Q: The target is a septum formation-related domain-containing protein from Micrococcales, and the starting design is an 88-residue minibinder.

Target: MVGAVVTVAWAVGALLWWQGAQARAPLAGDVAAPQTVNAVQLVLGTCLDELPPDGEVSQVRAVPCADEHRAQVVARTDLGADEVWPGQQAVDRRVARVCTPDVLGSDAPEGVDLVVWSPTEASWRDGDRTGLCLAAAADPLPGDLLG

Binder: DRYARLYERLKEEIREFVRRHPAFKRRLEELEAQAEFVVRRLRERGEELSSDSLYRIMEEFRRERGYSRGYLIVVLRILESFIAKIRA

Computed backbone of the complex, before any changes:
Amino acid sequence: MVGAVVTVAWAVGALLWWQGAQARAPLAGDVAAPQTVNAVQLVLGTCLDELPPDGEVSQVRAVPCADEHRAQVVARTDLGADEVWPGQQAVDRRVARVCTPDVLGSDAPEGVDLVVWSPTEASWRDGDRTGLCLAAAADPLPGDLLG
Amino acid sequence: DRYARLYERLKEEIREFVRRHPAFKRRLEELEAQAEFVVRRLRERGEELSSDSLYRIMEEFRRERGYSRGYLIVVLRILESFIAKIRA
């Protein structure tokens, strides 16, 4: 049931150097092998082993959609790079516009939640313009939800 | 009273929404409980249902109960979609 709000707050950290090039590059959609990625790398179609239980996460575990997964990115929208922070309410509403039941195929199983991950003011200051819609369930999803 | 009628209208919309979107079937009771919370706060404050009052109340709900902001934004979008139907 519970989705997570991902706030991408970038702090300088030595651990991130090996992740820098790959971890910032957009994924190809369906990944070829399980891997830990930064939330900003997620694109339409990426499958995750599960939705993180906490509200603010910067990294998630992407898995091939052919493997067991409990979450999938079902929509993505990008906000304007030069836009002044419009306020949390406005950003949430804009991302929510792409996060409607229509993103799910007609055969979507019962018990799927949709969750909005939108920029916060902090992540916006760091350049985050990414809005995501994720579908998630407590039980494994029956495959690709993008109908 | 007008708030009891508002709650009944919201329940009608939620049930129709769930009928159209079976993926949300397991969330019916929770959506109705969230609508009840909204109506109770509107009644306490003498406010009308609007996009702004709904957002403020749902954000209060999130902070008080520790729910994920991302989930409640989706619930907000669902409930907000009913406002035009109820006002008409």
């Amino acid at each position: 049931m519970v989705g997570a709000v991902v706030t991408v707050a970038w702090a300088v950290g030595a651990l991130l150097w090996w992740q820098g090039a790959q971890a910032r590059a957009p994924l190809a959609g369906d990944v070829a092998a399980p891997q830990t990625v930064n939330a900003v790398q997620l694109v339409l179609g990426t499958c995750l082993d599960e939705l993180p239980p906490d509200g603010e996460v910067s990294q998630v575990r992407a898995v091939p959609c052919a493997d067991e997964h409990r979450a999938q990115v079902v929509a993505r929208t990008d906000l304007g790079a030069d836009e002044v922070w419009p306020g949390q309410q406005a950003v949430d509403r804009r991302v929510a516009r792409v996060c409607t039941p229509d993103v799910l195929g007609s055969d979507a199983p019962e018990g799927v939640d949709l969750v909005v991950w939108s920029p916060t003011e902090a992540s916006w200051r760091d350049g985050d313009r990414t809005g995501l819609c994720l579908a998630a369930a407590a039980d494994p999803l029956p495959g690709d939800l993008l109908g | 009273d007008r708030y009891a009628r508002l709650y009944e209208r919201l329940k009608e919309e939620i049930r129709e929404f769930v009928r159209r979107h079976p993926a949300f079937k397991r969330r019916l009771e929770e959506l109705e409980a969230q609508a009840e919370f909204v109506v109770r706060r509107l009644r306490e404050r003498g406010e009308e249902l609007s996009s702004d009052s709904l957002y403020r109340i749902m954000e209060e709900f999130r902070r008080e109960r520790g729910y994920s902001r991302g989930y409640l934004i989706v619930v907000l979008r669902i409930l907000e979609s009913f406002i035009a139907k109820i006002r008409a």

How does the binder sit?

A: All structures and binding outcomes here are computed, not measured. The binder's helix 4 lies against the target's Leu114–Val116 strand and the helix carrying Asp92 and Arg93, which binder helix 3 also touches. Binder residues 17–27, spanning helix 1, a loop and helix 2, reach target Pro101 and Glu110–Leu114. Each round mutates the template, the best design so far.

Q: What verdict would you give E30D, Y71H, R77K and E80D? Glu30 has no steady contact; in helix 4, Tyr71 grazes the target strand, Arg77 meets target Ala96 and Glu80 pairs with target Arg93.

A: Neutral; predicted binding is flat, so the template stays. His71 rests on target Asp113 and Val115, and Lys77 still meets Ala96. The shorter Asp80 loses the salt bridge, which may be dispensable.

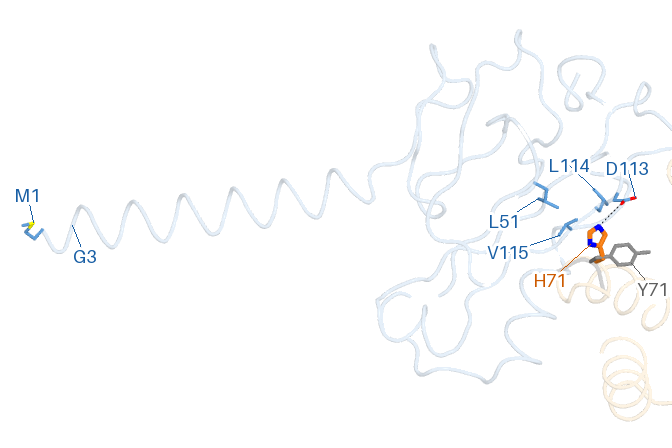
Y71H beside target Asp113, Leu114 and Val115, with the old side chain gray, the new one orange and target residues blue. The close-ups each come from a single predicted structure, whose polar contacts are dashed; only those that persist from model to model count as bonds in the text.

Q: With R27S, D52Y, Y55D and G70Q, should we expect improvement? Arg27 pairs with target Asp113, Asp52 grazes the target helix, Tyr55 hydrogen-bonds to target Asp92, and Gly70 bonds backbone to backbone with target Val116.

A: No, expect a decline. Gln70 keeps that bond, and Asp55 pairs with target Arg93. But Arg27's salt bridge and binder Ser51's backbone bond to Arg93 disappear, perhaps outweighing the gain.

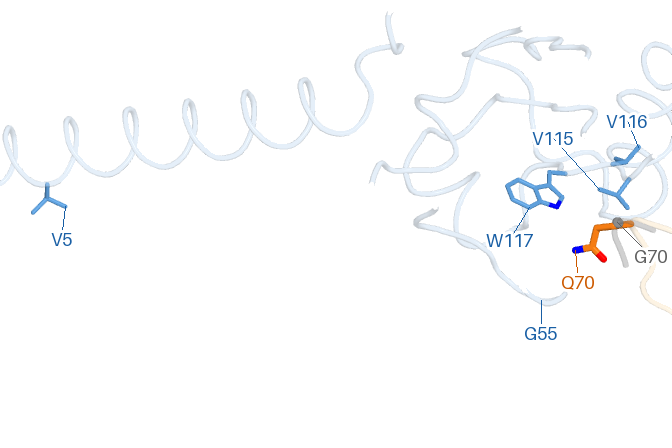
G70Q beside target Val116 and Trp117.

Q: Will the A23Y, R27Y, E30F, S68Y variant bind worse? Ala23 backbone-bonds to target Gly111 and Arg27 pairs with target Asp113; Glu30 and loop residue Ser68 lack steady contacts.

A: Yes, worse by prediction. The binder shifts pose, putting Tyr23 on target Leu51 and Tyr27 on target Pro52. The added aromatic bulk may not suit the original fit.

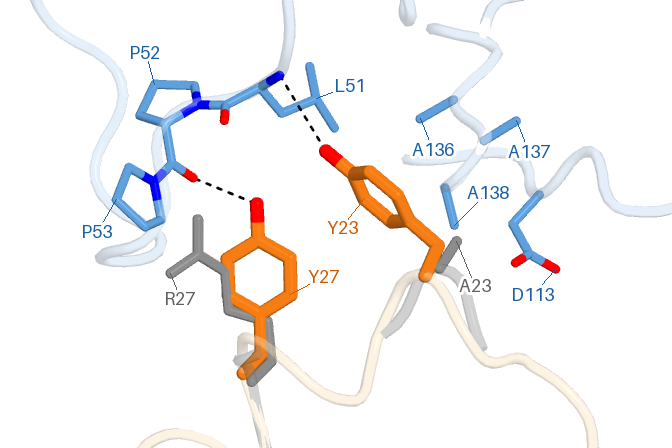
A23Y and R27Y near target Leu51, Pro52 and Asp113, with the old binder laid onto the new pose.

Q: Do P22R, K25N and R69V damage the interface? Pro22 grazes target Glu110, Lys25 pairs with it, and Arg69 in helix 4 pairs with target Asp92.

A: Yes, predicted binding suffers greatly, with no reliable pose. Valine cannot replace arginine's charge pairing, a possible cause.

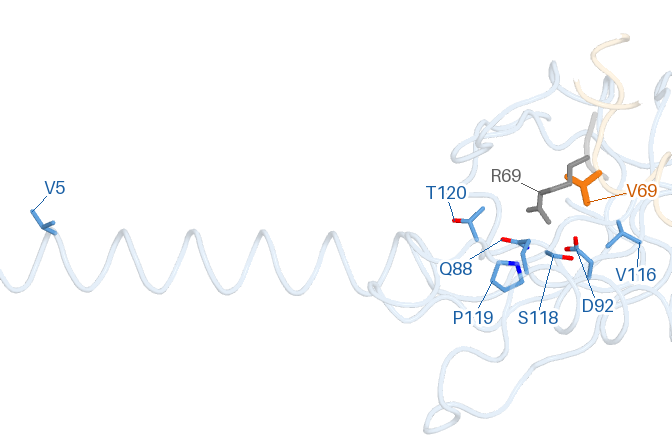
R69V near target Gln88 and Asp92.

Q: Are H21I, D52N, R69F and R77Y deleterious? His21 rests on target Pro101; Asp52 grazes the target helix, where Arg69 meets Asp92 and Arg77 meets Ala96.

A: Yes, severely so in the prediction, and no dependable pose emerges. Losing both arginines beside an acidic residue may contribute.

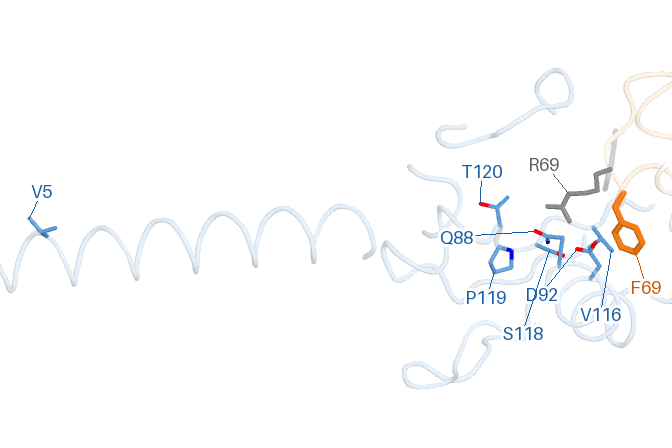
R69F near target Gln88 and Asp92.

Q: How would E30T, D52Y and G70Q change engagement? Of the old residues, only Gly70 makes firm contact, with target Val116.

A: Modelled engagement weakens sharply, leaving the placement uncertain. Gln70 might crowd the close backbone approach, but it fitted in round 2, so the cause is unclear.

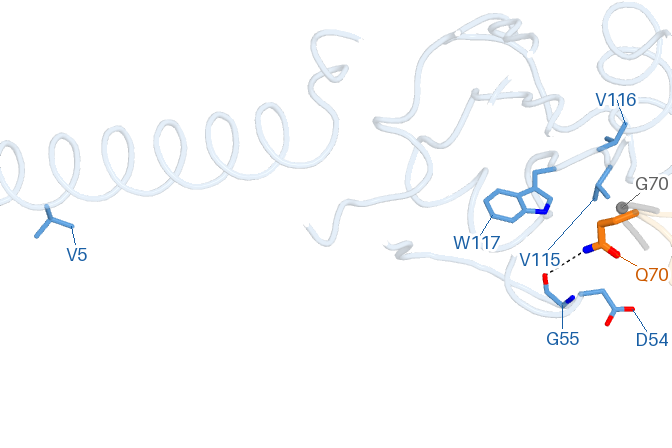
G70Q near target Val115, Val116 and Trp117.

Q: What is the verdict on F24W, K25R and G70K? Phe24 covers target Pro101 and Leu114, Lys25 pairs with target Glu110, and Gly70 bonds to target Val116.

A: Strongly unfavourable; predicted binding drops and no pose is trustworthy. All three side chains grow, so crowding is plausible.

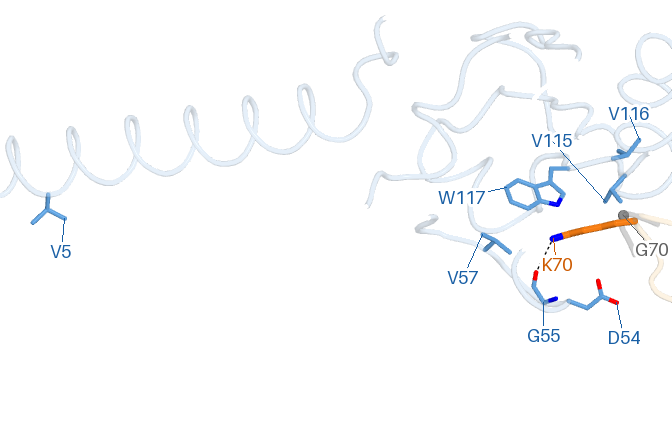
G70K near target Val115, Val116 and Trp117.

Q: Should F17H, K25G, R27M and I73F improve the binder? In order, the old residues touch target Pro101, Glu110, Asp113, and Asp92 with Val116.

A: No, expect a steep decline, without a credible pose. Removing charges that face acidic residues could hurt, as could wedging a ring between the target's helix and strand.

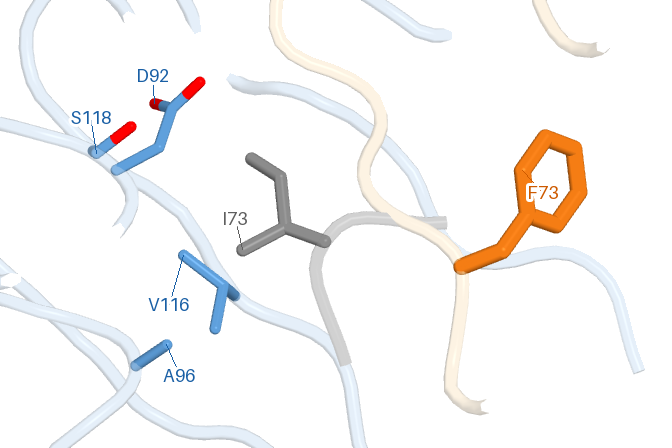
I73F near target Asp92 and Val116, with the variant laid onto the earlier design's pose.

Q: Will K25F, E30G and Y55M bind worse? Lys25 pairs with target Glu110, Glu30 is free of contacts, and Tyr55 touches target Gln89 and Asp92.

A: Yes, far worse by prediction, with the pose unresolved. Methionine lacks tyrosine's hydrogen-bonding hydroxyl, and glycine may loosen helix 2.

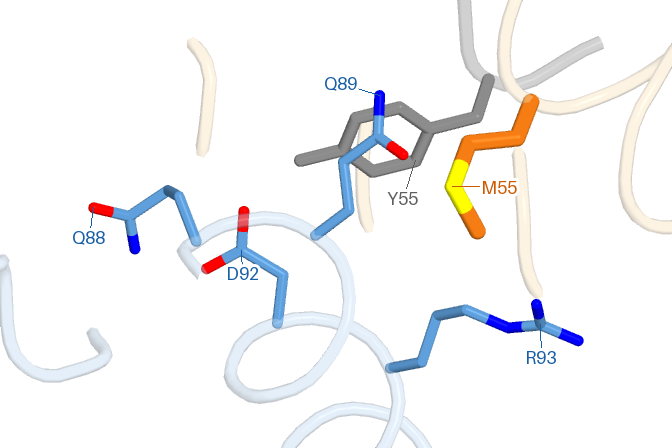
Y55M near target Gln89, Asp92 and Arg93.

Q: Do K25R, R27S, G70Q and R87L harm the interface? The first three residues meet target Glu110, Asp113 and Val116; Arg87, ending helix 4, has no steady partner.

A: Yes, binding likely suffers. Arg25 keeps its salt bridge, but Ser27 cannot, and binder Ser51 loses its bond to target Arg93. Round 2 shared these losses, which casts suspicion on R27S, G70Q or both.

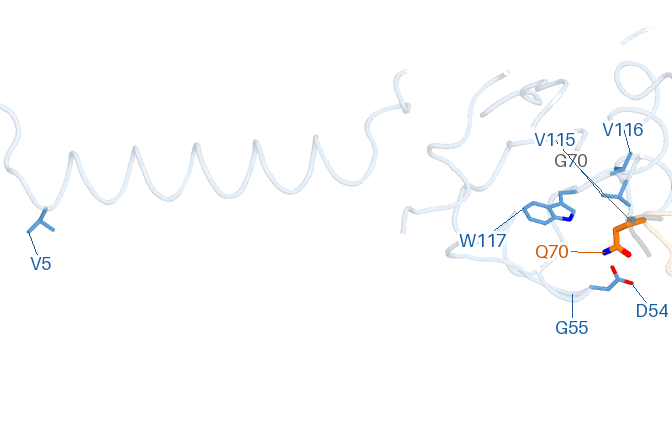
G70Q beside target Val116 and Trp117.

Q: Are F24L, S68N and V74L deleterious? Phe24 covers target Pro101 and Leu114, Ser68 lacks steady contact, and Val74 sits on target Leu114–Val116.

A: Yes, they are predicted to be. Leu24 keeps only Pro101, Leu74 only Leu114, and Asn68 merely brushes the target. Shape seems to matter here as well as hydrophobicity.

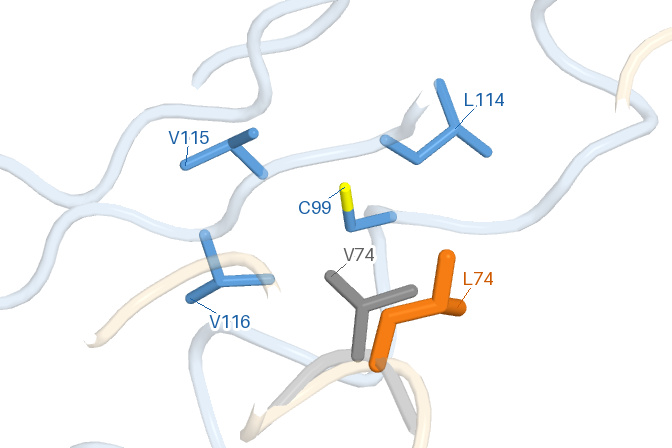
V74L beside target Leu114, Val115 and Val116.

Q: How would F17Y, Y71R and I78M change engagement? Phe17 rests on target Pro101, Tyr71 grazes the target strand, and Ile78 in helix 4 has no steady contact.

A: They strengthen predicted engagement, and this becomes the template. Tyr17 keeps Pro101, while Arg71 settles on target Val115. Its charge may suit the nearby target Asp113, though no mutation is tested alone.

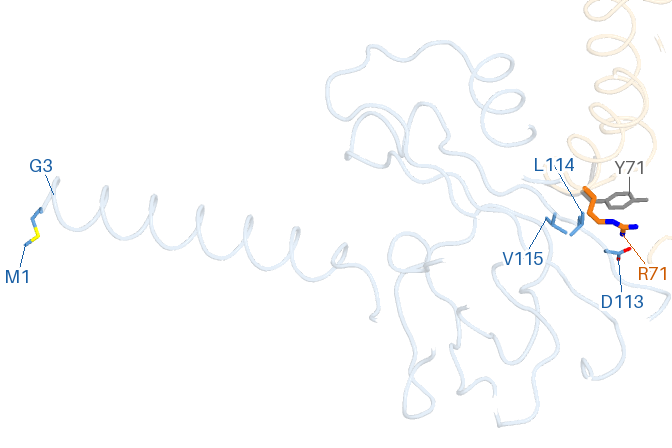
Y71R beside target Asp113, Leu114 and Val115.

Q: What verdict would you give H21R, F24L and R26Q? His21 and Phe24 share target Pro101, Phe24 also reaches target Leu114, and Arg26 touches target Gly111.

A: Unfavourable; predicted binding falls. Arg21 pairs with target Asp102 and Gln26 hydrogen-bonds to target Glu110, but Leu24 hardly reaches Pro101. The lost aromatic packing may outweigh these polar gains.

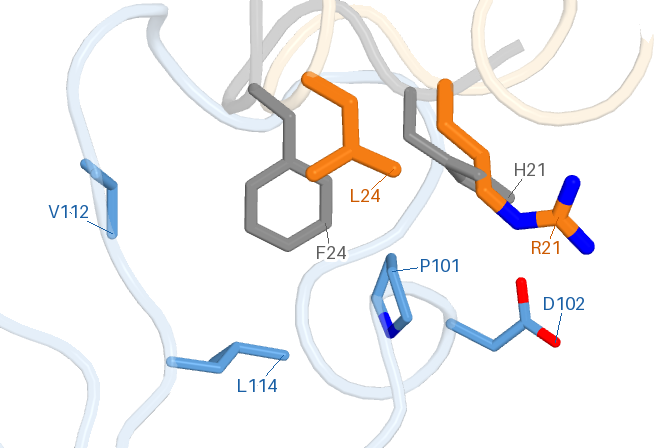
H21R and F24L near target Pro101, Asp102 and Leu114.

Q: Should we expect improvement from F24Q, Y55D and R77P? Phe24 covers target Pro101 and Leu114; on the target helix, Tyr55 meets Gln89, Asp92 and Arg93, and Arg77 meets Ala96.

A: No, expect a large decline and no convincing pose. Two rings vanish, and proline probably disrupts helix 4.

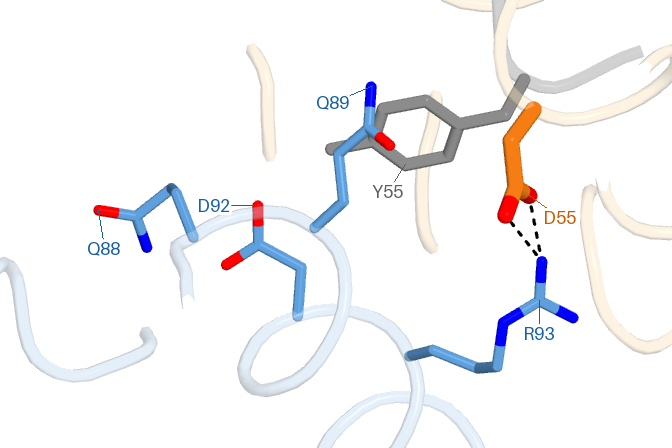
Y55D near target Gln89, Asp92 and Arg93.

Q: Will A23M, F24G, S51E and R69K bind worse? Ala23 skims the target loop around Glu110, Phe24 covers target Pro101, and Ser51 and Arg69 engage target Arg93 and Asp92 respectively.

A: Yes, much worse by prediction, with no reliable placement. Lysine retains the charge, but glycine removes a whole ring, a plausible cause.

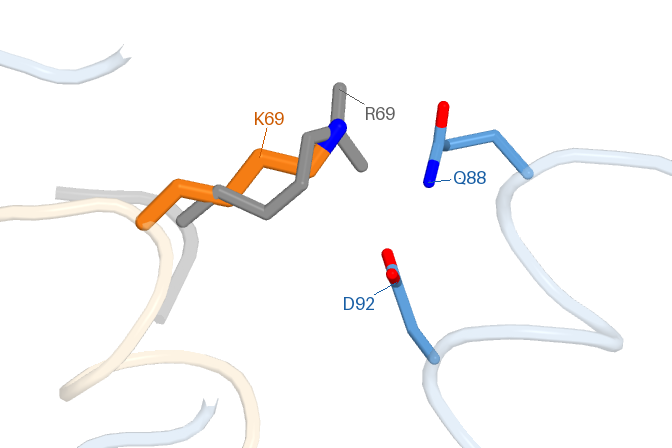
R69K near target Gln88 and Asp92.

Q: Do H21R, K25R and R71Q damage the interface? The old residues touch target Pro101, Glu110 and Val115, in that order.

A: Yes, predicted binding suffers heavily. Arg21 again pairs with target Asp102, but Arg25 loses the salt bridge and Gln71 only skims the strand. This hints that Arg71 matters, without isolating it.

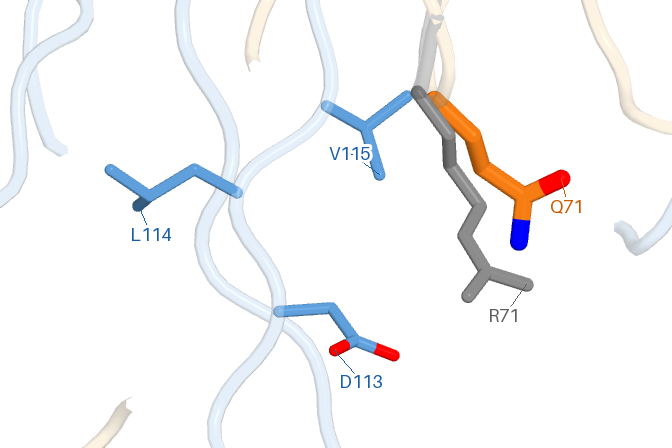
R71Q beside target Asp113, Leu114 and Val115.

Q: Are E30L, A33E, S68P and V75A deleterious? Only Ser68 has a steady contact, now with target Asp54; the others sit in helices 2 and 4.

A: No, they are predicted to be highly advantageous and are kept. Pro68 still meets Asp54, and the other three remain without steady contacts. Binder Ala23 gains target Ala108 and Phe24 gains target Val112 and Asp113, while Lys25 loses its salt bridge. Proline may stiffen the loop before helix 4, but the contacts do not reveal which mutation helps.

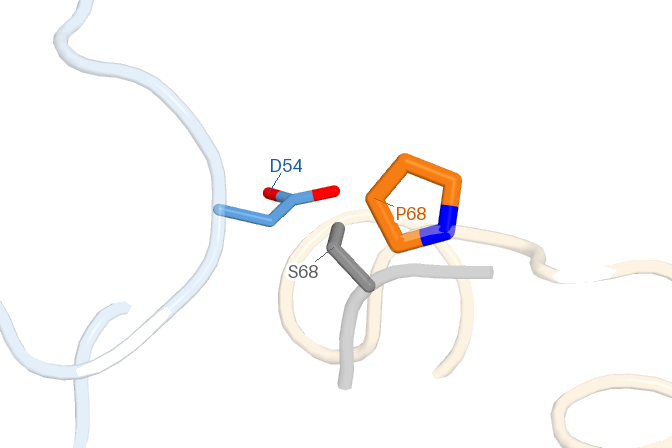
S68P beside target Asp54.

Q: Which design is best overall?

A: The one carrying F17Y, E30L, A33E, S68P, Y71R, V75A and I78M. It has a confidently modelled interface and is predicted to bind far better than the start.

Sequence: DRYARLYERLKEEIREYVRRHPAFKRRLELLEEQAEFVVRRLRERGEELSSDSLYRIMEEFRRERGYPRGRLIVALRMLESFIAKIRA

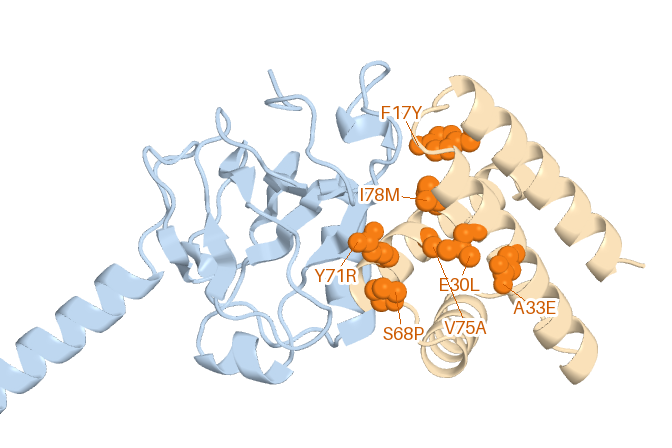
The final complex, with the target pale blue, the binder pale orange and side chains differing from the start as orange spheres.

Q: What does this target want from a binder?

A: The predictions favor close hydrophobic packing bordered by matched charges, though mutations always came in groups. Target Pro101 takes binder Tyr17, His21, Met78 and Phe24, whose ring also reaches Leu114. The target strand suits binder Gly70 for backbone bonding, with Ile73 and Val74 packing alongside. Target Asp113 pairs with binder Arg27 and Arg71, target Asp92 takes Arg69 and Tyr55, and target Arg93 takes Ser51's backbone and Glu80. Pro68 is a promising loop choice.

The predictions argue against replacing Phe24, enlarging Gly70 or Val74, giving up those arginines, or putting proline midway along helix 4. An extra salt bridge at the edge does not appear to make up for lost packing.